# Antibody substitutions against a uL30 family ribosomal protein

The target is a uL30 family ribosomal protein: MEETKKTKAKKESSFEKDLGENKNKIEHKPSHGSGKITVVIRIAGEVKVKPEVRETLDRLRLRRKYTCILVKTHDKALMGMVDRVKYHVSYGEIEKDILEKLIRARAMSVKKEKINAGDISDEIIKGKSLSDLGLKPFFRLHPPRGGIRSKIQYPKGVLGNNKQDINKLVERML

The starting design is an antibody Fv: VH: QITLKESGPTLVKPTQTLTLTCTFSGFSVYSDSLIESWIRQPPGKALEWLALIEYEDWTDNNPSLKSRLTVTKDTSKNQVVLTMTNMDPVDTATYYCAREDEYGAFDYWGQGTLVTVSS VL: DIQMTQSPSSLSTSVGDRVTITCRASQGISNELAWYQQKPGKAPKLLIYEASTLQSGVASRFSGSGSGTDFTFTISSLQPEDVATYFCQQSDNDLPTFGQGTKLEIK

Here is the predicted structure of the unmutated complex.
Amino acid sequence: MEETKKTKAKKESSFEKDLGENKNKIEHKPSHGSGKITVVIRIAGEVKVKPEVRETLDRLRLRRKYTCILVKTHDKALMGMVDRVKYHVSYGEIEKDILEKLIRARAMSVKKEKINAGDISDEIIKGKSLSDLGLKPFFRLHPPRGGIRSKIQYPKGVLGNNKQDINKLVERML
Amino acid sequence: QITLKESGPTLVKPTQTLTLTCTFSGFSVYSDSLIESWIRQPPGKALEWLALIEYEDWTDNNPSLKSRLTVTKDTSKNQVVLTMTNMDPVDTATYYCAREDEYGAFDYWGQGTLVTVSS
Amino acid sequence: DIQMTQSPSSLSTSVGDRVTITCRASQGISNELAWYQQKPGKAPKLLIYEASTLQSGVASRFSGSGSGTDFTFTISSLQPEDVATYFCQQSDNDLPTFGQGTKLEIK
């Protein structure tokens, strides 16, 4: 049986949280504006994954477990793709200091040049992609220190939109 | 059914360059989503990972050999090519191509090709 | 680099016996470990990934356990067709490395 057979899946929208828009009274970073970056981490594997979800993960460059990508938070098309795979990834808005740590620890230069994580993080916030900056468009992270307690949706588990808690997860995977 | 097959010379002289080709069949996915590794096994010894190529032609090489290894792909022919320079008798081994799954394990392997390096 | 050390290097036992092979990583690798079977003249065959998850189509007599640095592979009841060499492989985000193998024979 070919792995490439495809089955259409229902598109899940980021609007799934509209009924709870005021439930998150805890202070958090704005999701709008230039320079806001969402980090997406592949956590759950592909076992028994529908072809459409597998294709979406592949298009996001999230084929291998613990691969990590950056998405501009206001990019509705890419964020829609992230929502479609929310049962396989952890994501949330990354803080600048954690982005800098991520780049310092895990960025991979195409030309093997020394990189300045501060400068790179600044350019990413200004809107440049990793590829624009001569870097591989993904990071490979280590398994999180302390492990993963539950592979269910945030806040009871690690999957889906972790909001600001994604920053703690990223640090545990450096 | 996915299959992989290695092809190339079986005898190489010291200092020559080895070129091996891995051809995929029974698989219709573009190589852009493929993570392909080359792995070798000297007679009676452990397997040694050599290099990989993955989507958008990103590659990684075993650090102990990286200056000798080049991996490329030809999506129109469904092929991945390994080039290894400056062959030496210690490089005598069976060379495999293998597909990496999302857990970093190798779920599909070619049959392997024995490459002997001798005068 | 993460070195993988297998024990024993060879093992001779009887059909129906329980077989245990161990693998130790030089540093913690969580559950990022796979087990392979290789028969003479053949490519390796993946049996187990993520330390304990059985690959599709693999007989239930094969199992794996462990985490961190110490891992165990078990055949619950040895069959004649299980004569092979068995390897572990770590799949952490570093360079993949393999154990030296355990040659399994029937008395």

Every structure and outcome here comes from computation, not from measurement in an assay. Residues are numbered sequentially along each chain, without an antibody numbering scheme.

The target site is rich in basic residues. In the starting complex, heavy-chain CDR-H2 forms salt bridges with target Arg61, Lys136 and Arg140, and rests against a patch that includes Val110, Pro137 and Phe138. CDR-H3 reaches target Arg42, Arg63, Arg64 and Lys65, while the light chain meets target Arg64, Lys65 and Pro143.

## Heavy-chain D32R

Does reversing a charge in CDR-H1 with heavy-chain D32R help?

Prediction: The variant scores far below the starting design, which is kept. Heavy-chain Asp32 has no consistent contact with the target, and the arginine variant cannot be placed reliably, so the contacts do not explain the drop.

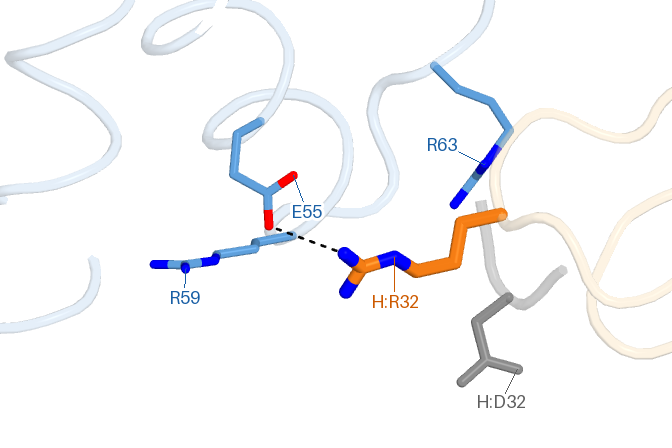
Heavy-chain D32R is shown with the old side chain in gray, the new one in orange, and target Glu55, Arg59 and Arg63 in blue. Throughout, dashed lines are the polar contacts of just the one model drawn; the discussion ignores those that don't recur across predictions.

## Heavy-chain Y30S

What happens when heavy-chain Y30S trades an aromatic ring in CDR-H1 for a small polar side chain?

Prediction: In the starting design, this substitution is predicted to be strongly deleterious, and it is set aside. Heavy-chain Tyr30 makes no lasting target contact, and the serine variant yields no dependable complex from which to read a cause.

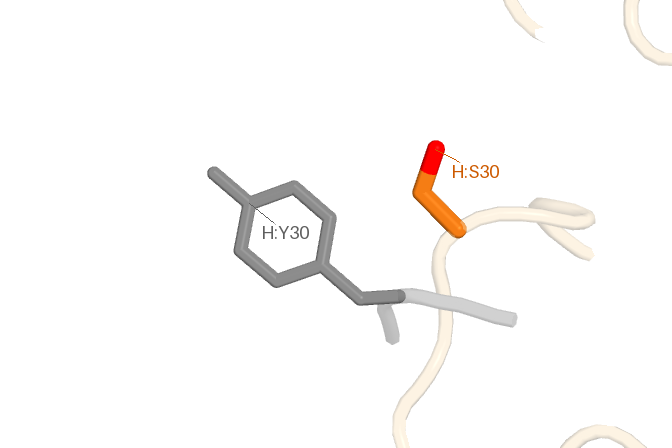
Heavy-chain Y30S is shown, with no target residue near enough to draw.

## Heavy-chain D32R/L34F with light-chain D92Y

How does heavy-chain D32R/L34F in CDR-H1 fare alongside light-chain D92Y in CDR-L3?

Prediction: The combination scores far below the starting design and is dropped. Beforehand, heavy-chain Leu34 only grazes target Arg63, light-chain Asp92 brushes target His142 and Pro143, and heavy-chain Asp32 has no regular partner. All the replacements add bulk, but their positions against the target are uncertain, and none can be singled out.

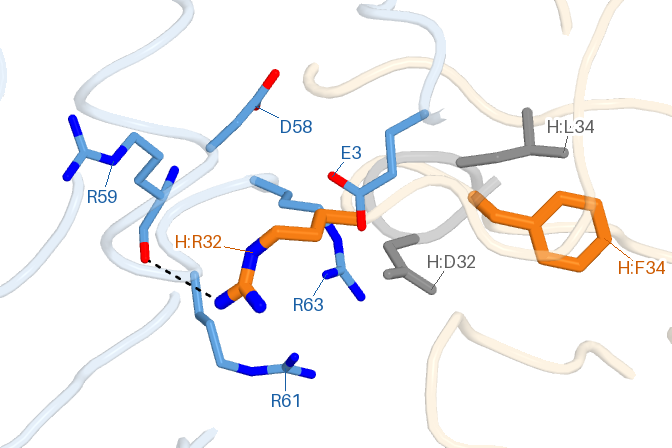
Heavy-chain D32R/L34F appears with target residues including Asp58, Arg59, Arg61 and Arg63.

## Heavy-chain V29L/S33E with light-chain Y49T

What follows from pairing heavy-chain V29L/S33E in CDR-H1 with light-chain Y49T in the framework?

Prediction: A strongly deleterious effect is predicted, so the starting design stays. Of the original residues, only heavy-chain Ser33 engages the target consistently, lying against Asp58 and making a backbone hydrogen bond to Arg63. A glutamate beside target Asp58 could be repelled, but that is a tentative inference, since the new complex is unreliable and the substitutions come together.

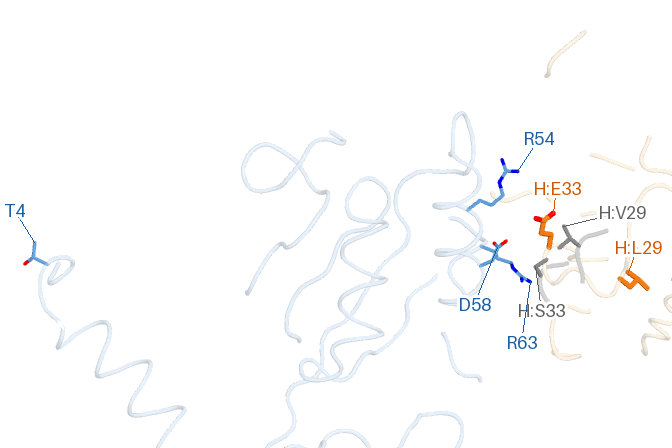
Heavy-chain V29L/S33E is drawn with target Thr4, Arg54, Asp58 and Arg63.

## Heavy-chain L34F

What does heavy-chain L34F do on its own?

Prediction: It scores far below the starting design and is not kept. Heavy-chain Leu34 has only a glancing contact with target Arg63, and the phenylalanine variant has no trustworthy placement. The rigid ring may fit CDR-H1 less well than leucine, though the contacts cannot establish this.

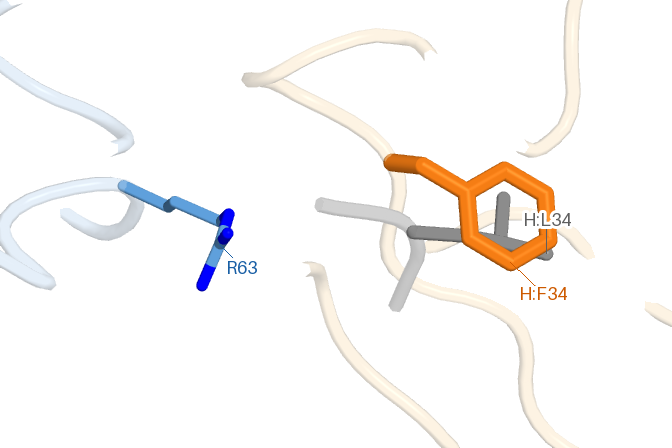
Heavy-chain L34F is shown with target Arg63.

## Heavy-chain D32R with light-chain S91T/D94L

How does heavy-chain D32R behave when joined by light-chain S91T/D94L in CDR-L3?

Prediction: This variant scores far above the starting design and becomes the best design so far, carrying all three substitutions forward. The contacts explain little. Light-chain Thr91 keeps the backbone hydrogen bond that serine makes to target Arg64, and neither Asp94 nor Leu94 holds a steady contact. Heavy-chain Arg32 sits near the like charge of target Arg61, and heavy-chain Glu100 loses its packing against target Arg64.

Because D32R alone is deleterious, the light-chain pair evidently matters, either by itself or in concert with the arginine. The contributions of S91T and D94L cannot be separated.

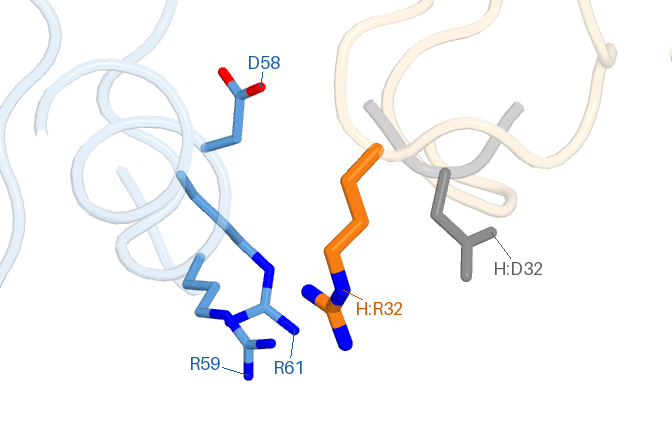
Heavy-chain D32R appears with target Asp58, Arg59 and Arg61.

## Heavy-chain Y55E

Heavy-chain Y55E puts another acid in CDR-H2. How does the design respond?

Prediction: The substitution is predicted to be strongly deleterious relative to the best design so far, and tyrosine stays. Heavy-chain Tyr55 lies against target Arg61 and Phe138 and hydrogen-bonds to the Arg61 backbone. Glu55 instead contacts target Arg63 and forms a salt bridge with it.

Elsewhere, heavy-chain Asp60 gains a salt bridge to target Arg140 and some like-charge approaches disappear, but heavy-chain Glu54 also loses its packing on target Phe138. The improved charge pairing apparently cannot replace what the aromatic ring provides.

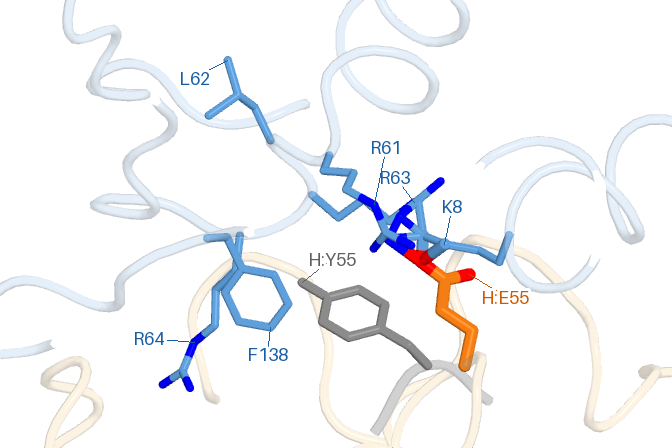
Heavy-chain Y55E is drawn with target residues including Arg61, Arg63, Arg64 and Phe138.

## Heavy-chain Y30S in the D32R/S91T/D94L background

What does heavy-chain Y30S do with heavy-chain Arg32 and light-chain Thr91 and Leu94 in place?

Prediction: Here it scores above the best design so far and is carried forward. Neither Tyr30 nor Ser30 contacts the target consistently, so the effect appears indirect. Heavy-chain Glu54 and Glu56 gain salt bridges to target Arg63, which is no longer close to heavy-chain Arg99. Heavy-chain Tyr55 loses its packing on target Arg61, and heavy-chain Arg32 now neighbors target Arg59 instead of Arg61.

A more acidic setting for target Arg63 may account for the gain. The same substitution is strongly deleterious in the starting design, so its value depends on the rest of the binder.

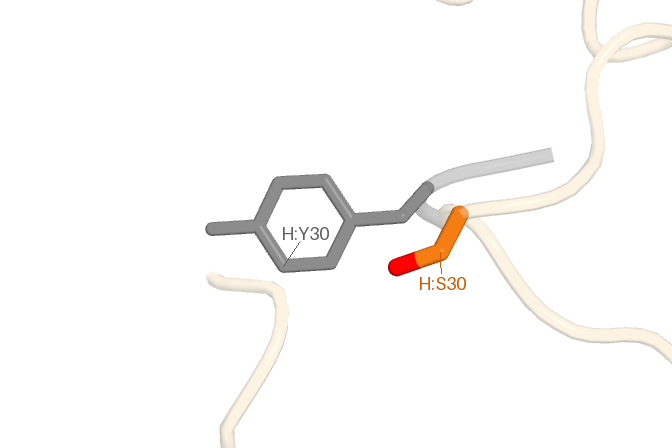
This view of heavy-chain Y30S has no target residue within drawing range.

## Light-chain N31E

What is the effect of light-chain N31E, which replaces a neutral amide in CDR-L1 with an acid?

Prediction: It is predicted to be beneficial, and the variant takes over as the best design so far. Light-chain Asn31 hydrogen-bonds to target Lys65, whereas Glu31 forms salt bridges with both Lys65 and Lys151. The added reach and negative charge probably let it keep the old partner while engaging another.

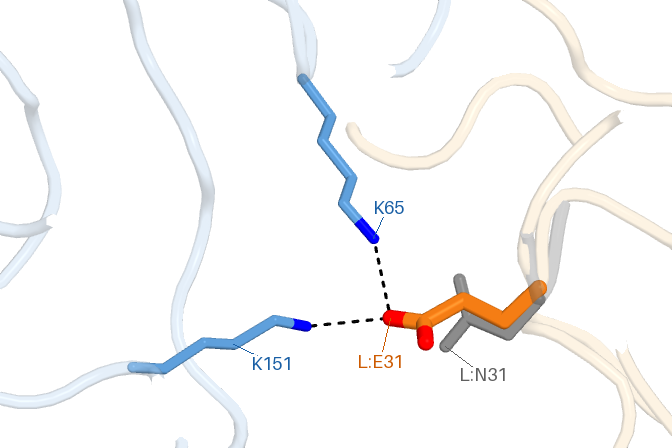
Light-chain N31E is shown with target Lys65 and Lys151.

## Heavy-chain T59I with light-chain G28R/D92Y

How does heavy-chain T59I in CDR-H2 combine with light-chain G28R/D92Y in CDR-L1 and CDR-L3?

Prediction: The variant scores far below the best design so far and is discarded. Heavy-chain Ile59 preserves threonine's backbone hydrogen bond to target Lys136. Light-chain Gly28 and Asp92, however, both hydrogen-bond to target His142, and both bonds vanish: Arg28 finds no steady partner, and Tyr92 retains only the packing against target Pro143. The binder also shifts on the target. Losing the hold on His142 is a plausible cause, though this variant isolates no single substitution.

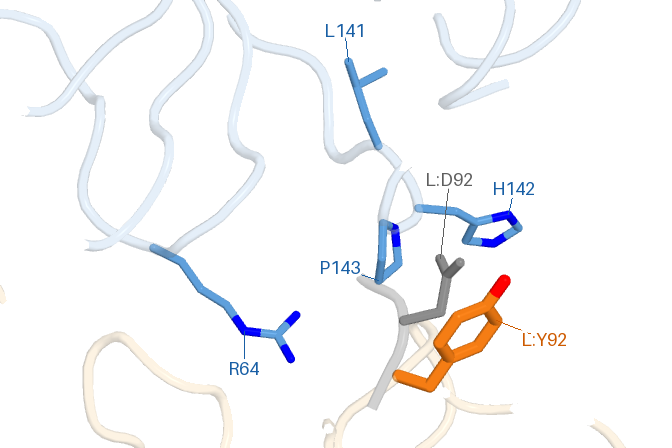
Light-chain D92Y appears with target Arg64, Leu141, His142 and Pro143.

## Light-chain D92Y

What if light-chain D92Y is the only change?

Prediction: Alone, it is predicted to be strongly deleterious, leaving the best design so far unchanged. Light-chain Tyr92 still rests against target His142 and Pro143 but lacks aspartate's hydrogen bond to His142. The backbone bond from light-chain Gly28 to that histidine also goes, as does the packing of light-chain Glu32 on target Lys65 and heavy-chain Lys66 on target Lys112. The small carboxylate seems to organize a polar network that the bulky ring cannot support.

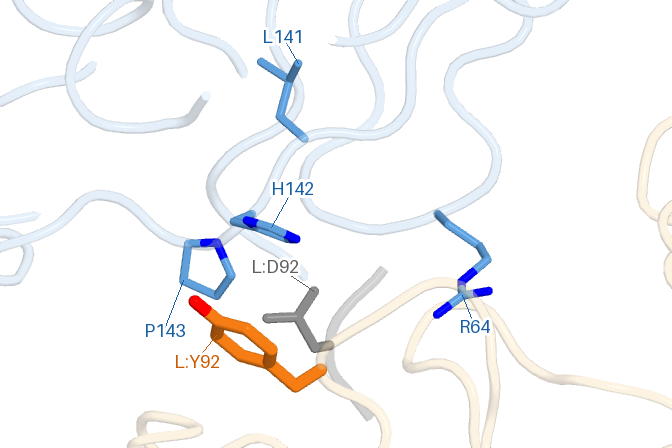
Target Arg64, Leu141, His142 and Pro143 are drawn around light-chain D92Y.

## Heavy-chain R32Q/L34Q with light-chain L94Q

What comes of introducing glutamines through heavy-chain R32Q/L34Q and light-chain L94Q?

Prediction: Together they score far below the best design so far, and none is kept. In that design, heavy-chain Arg32 lies against target Arg59, heavy-chain Leu34 grazes target Arg63, and light-chain Leu94 now packs against target Arg106 and Arg140. The heavy-chain glutamines make no stable contacts, and light-chain Gln94 merely brushes Arg106.

Heavy-chain Glu54 and Glu56 also lose their salt bridges to target Arg63, although CDR-H2 regains packing on target Arg61 and Phe138. The losses probably outweigh that gain, but each substitution's share is unknown.

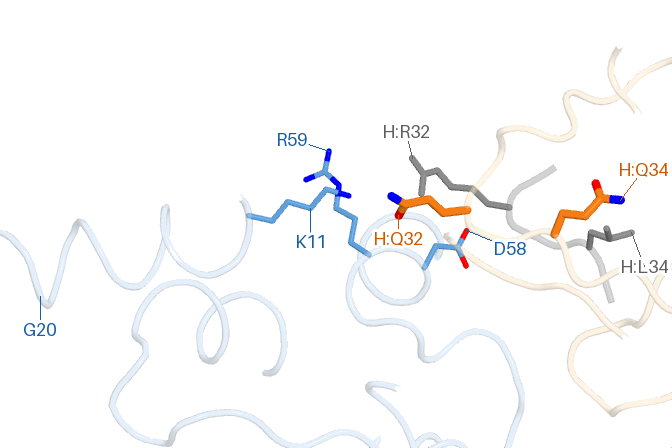
Heavy-chain R32Q/L34Q is shown with target Lys11, Gly20, Asp58 and Arg59.

## Heavy-chain Y103F

Does removing a hydroxyl from CDR-H3 with heavy-chain Y103F matter?

Prediction: The substitution is predicted to be about neutral, and the best design so far keeps its tyrosine. Heavy-chain Tyr103 lightly touches target Gly45, Arg64 and Lys65, while Phe103 settles against Gly45, Glu46, Val47, Lys48 and Lys65. The hydroxyl seems dispensable, and the broader contact brings no evident advantage.

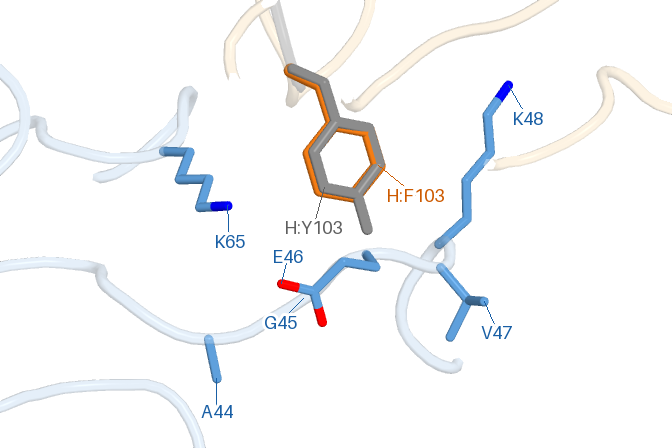
Heavy-chain Y103F appears with target Ala44 through Lys48 and Lys65.

## Light-chain N93D

Light-chain N93D swaps an amide in CDR-L3 for an acid of similar size. What is the result?

Prediction: It scores far below the best design so far and is rejected. Light-chain Asn93 hydrogen-bonds to target Arg64 and to the backbone of Lys65 and Tyr66, while nestling against Arg64, Tyr66 and Arg140. Asp93 keeps no steady contact, the binder shifts, and heavy-chain Asp60 loses its salt bridge to target Arg140. Asparagine's side chain both donates and accepts hydrogen bonds, whereas aspartate's only accepts, which probably makes it a poor partner for this stretch of backbone.

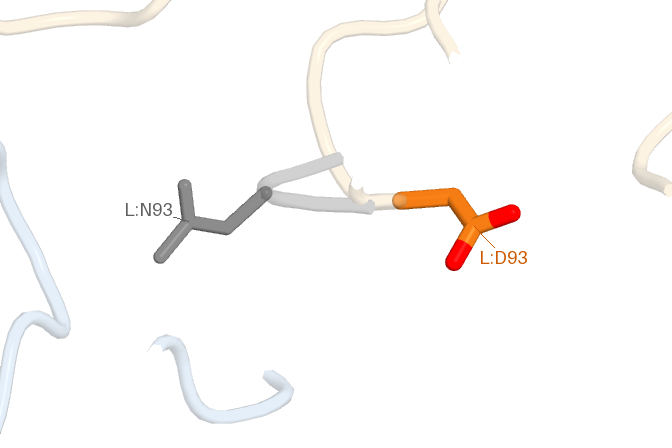
Light-chain N93D is shown with the old binder laid onto the new pose and no target residue close enough to draw.

## The overall best design and the target's preferences

The overall best design carries heavy-chain Y30S/D32R and light-chain N31E/S91T/D94L. It scores far above the starting design, and its interface is predicted with confidence.

Its sequence is: VH: QITLKESGPTLVKPTQTLTLTCTFSGFSVSSRSLIESWIRQPPGKALEWLALIEYEDWTDNNPSLKSRLTVTKDTSKNQVVLTMTNMDPVDTATYYCAREDEYGAFDYWGQGTLVTVSS VL: DIQMTQSPSSLSTSVGDRVTITCRASQGISEELAWYQQKPGKAPKLLIYEASTLQSGVASRFSGSGSGTDFTFTISSLQPEDVATYFCQQTDNLLPTFGQGTKLEIK

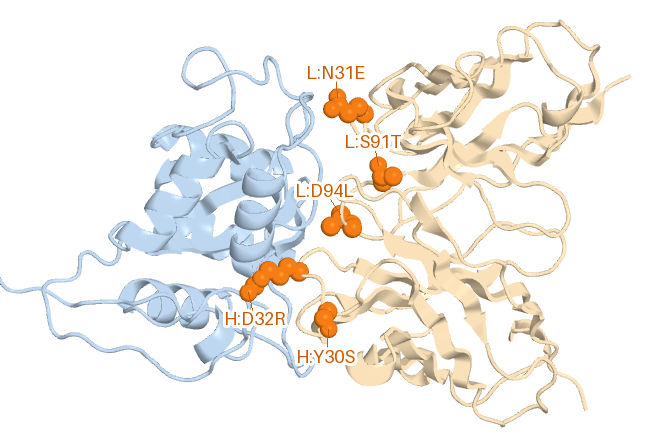
The whole final complex shows the target in pale blue, the binder in pale orange, and side chains that differ from the start as orange spheres.

The predictions favor acids placed within reach of the target's basic side chains. Heavy-chain Glu54, Glu56 and Asp60 cover target Arg61, Arg63, Lys136 and Arg140, and heavy-chain Glu100 and Glu102 engage target Arg64, Arg42 and Arg54. Light-chain Glu31, Glu32 and Glu50 surround target Lys65, with Glu31 also reaching Lys151. Among these, only Glu31 is tested directly.

They also favor compact hydrogen-bonding side chains in CDR-L3: light-chain Asp92 for target His142, and the amide of light-chain Asn93 for target Arg64 through Tyr66. Modelled packing comes from heavy-chain Tyr55 on target Arg63, heavy-chain Trp58 on the patch around target Phe138, and light-chain Leu94 on target Arg106 and Arg140. Heavy-chain position 103 accepts either tyrosine or phenylalanine.

The predictions argue against adding acids indiscriminately, as with heavy-chain Y55E or light-chain N93D, and against the rings introduced by light-chain D92Y and, in the starting background, heavy-chain L34F. Heavy-chain Ser30 and Arg32 belong to the favored design, yet each is deleterious alone, so they are best kept together with the light-chain substitutions that accompany them.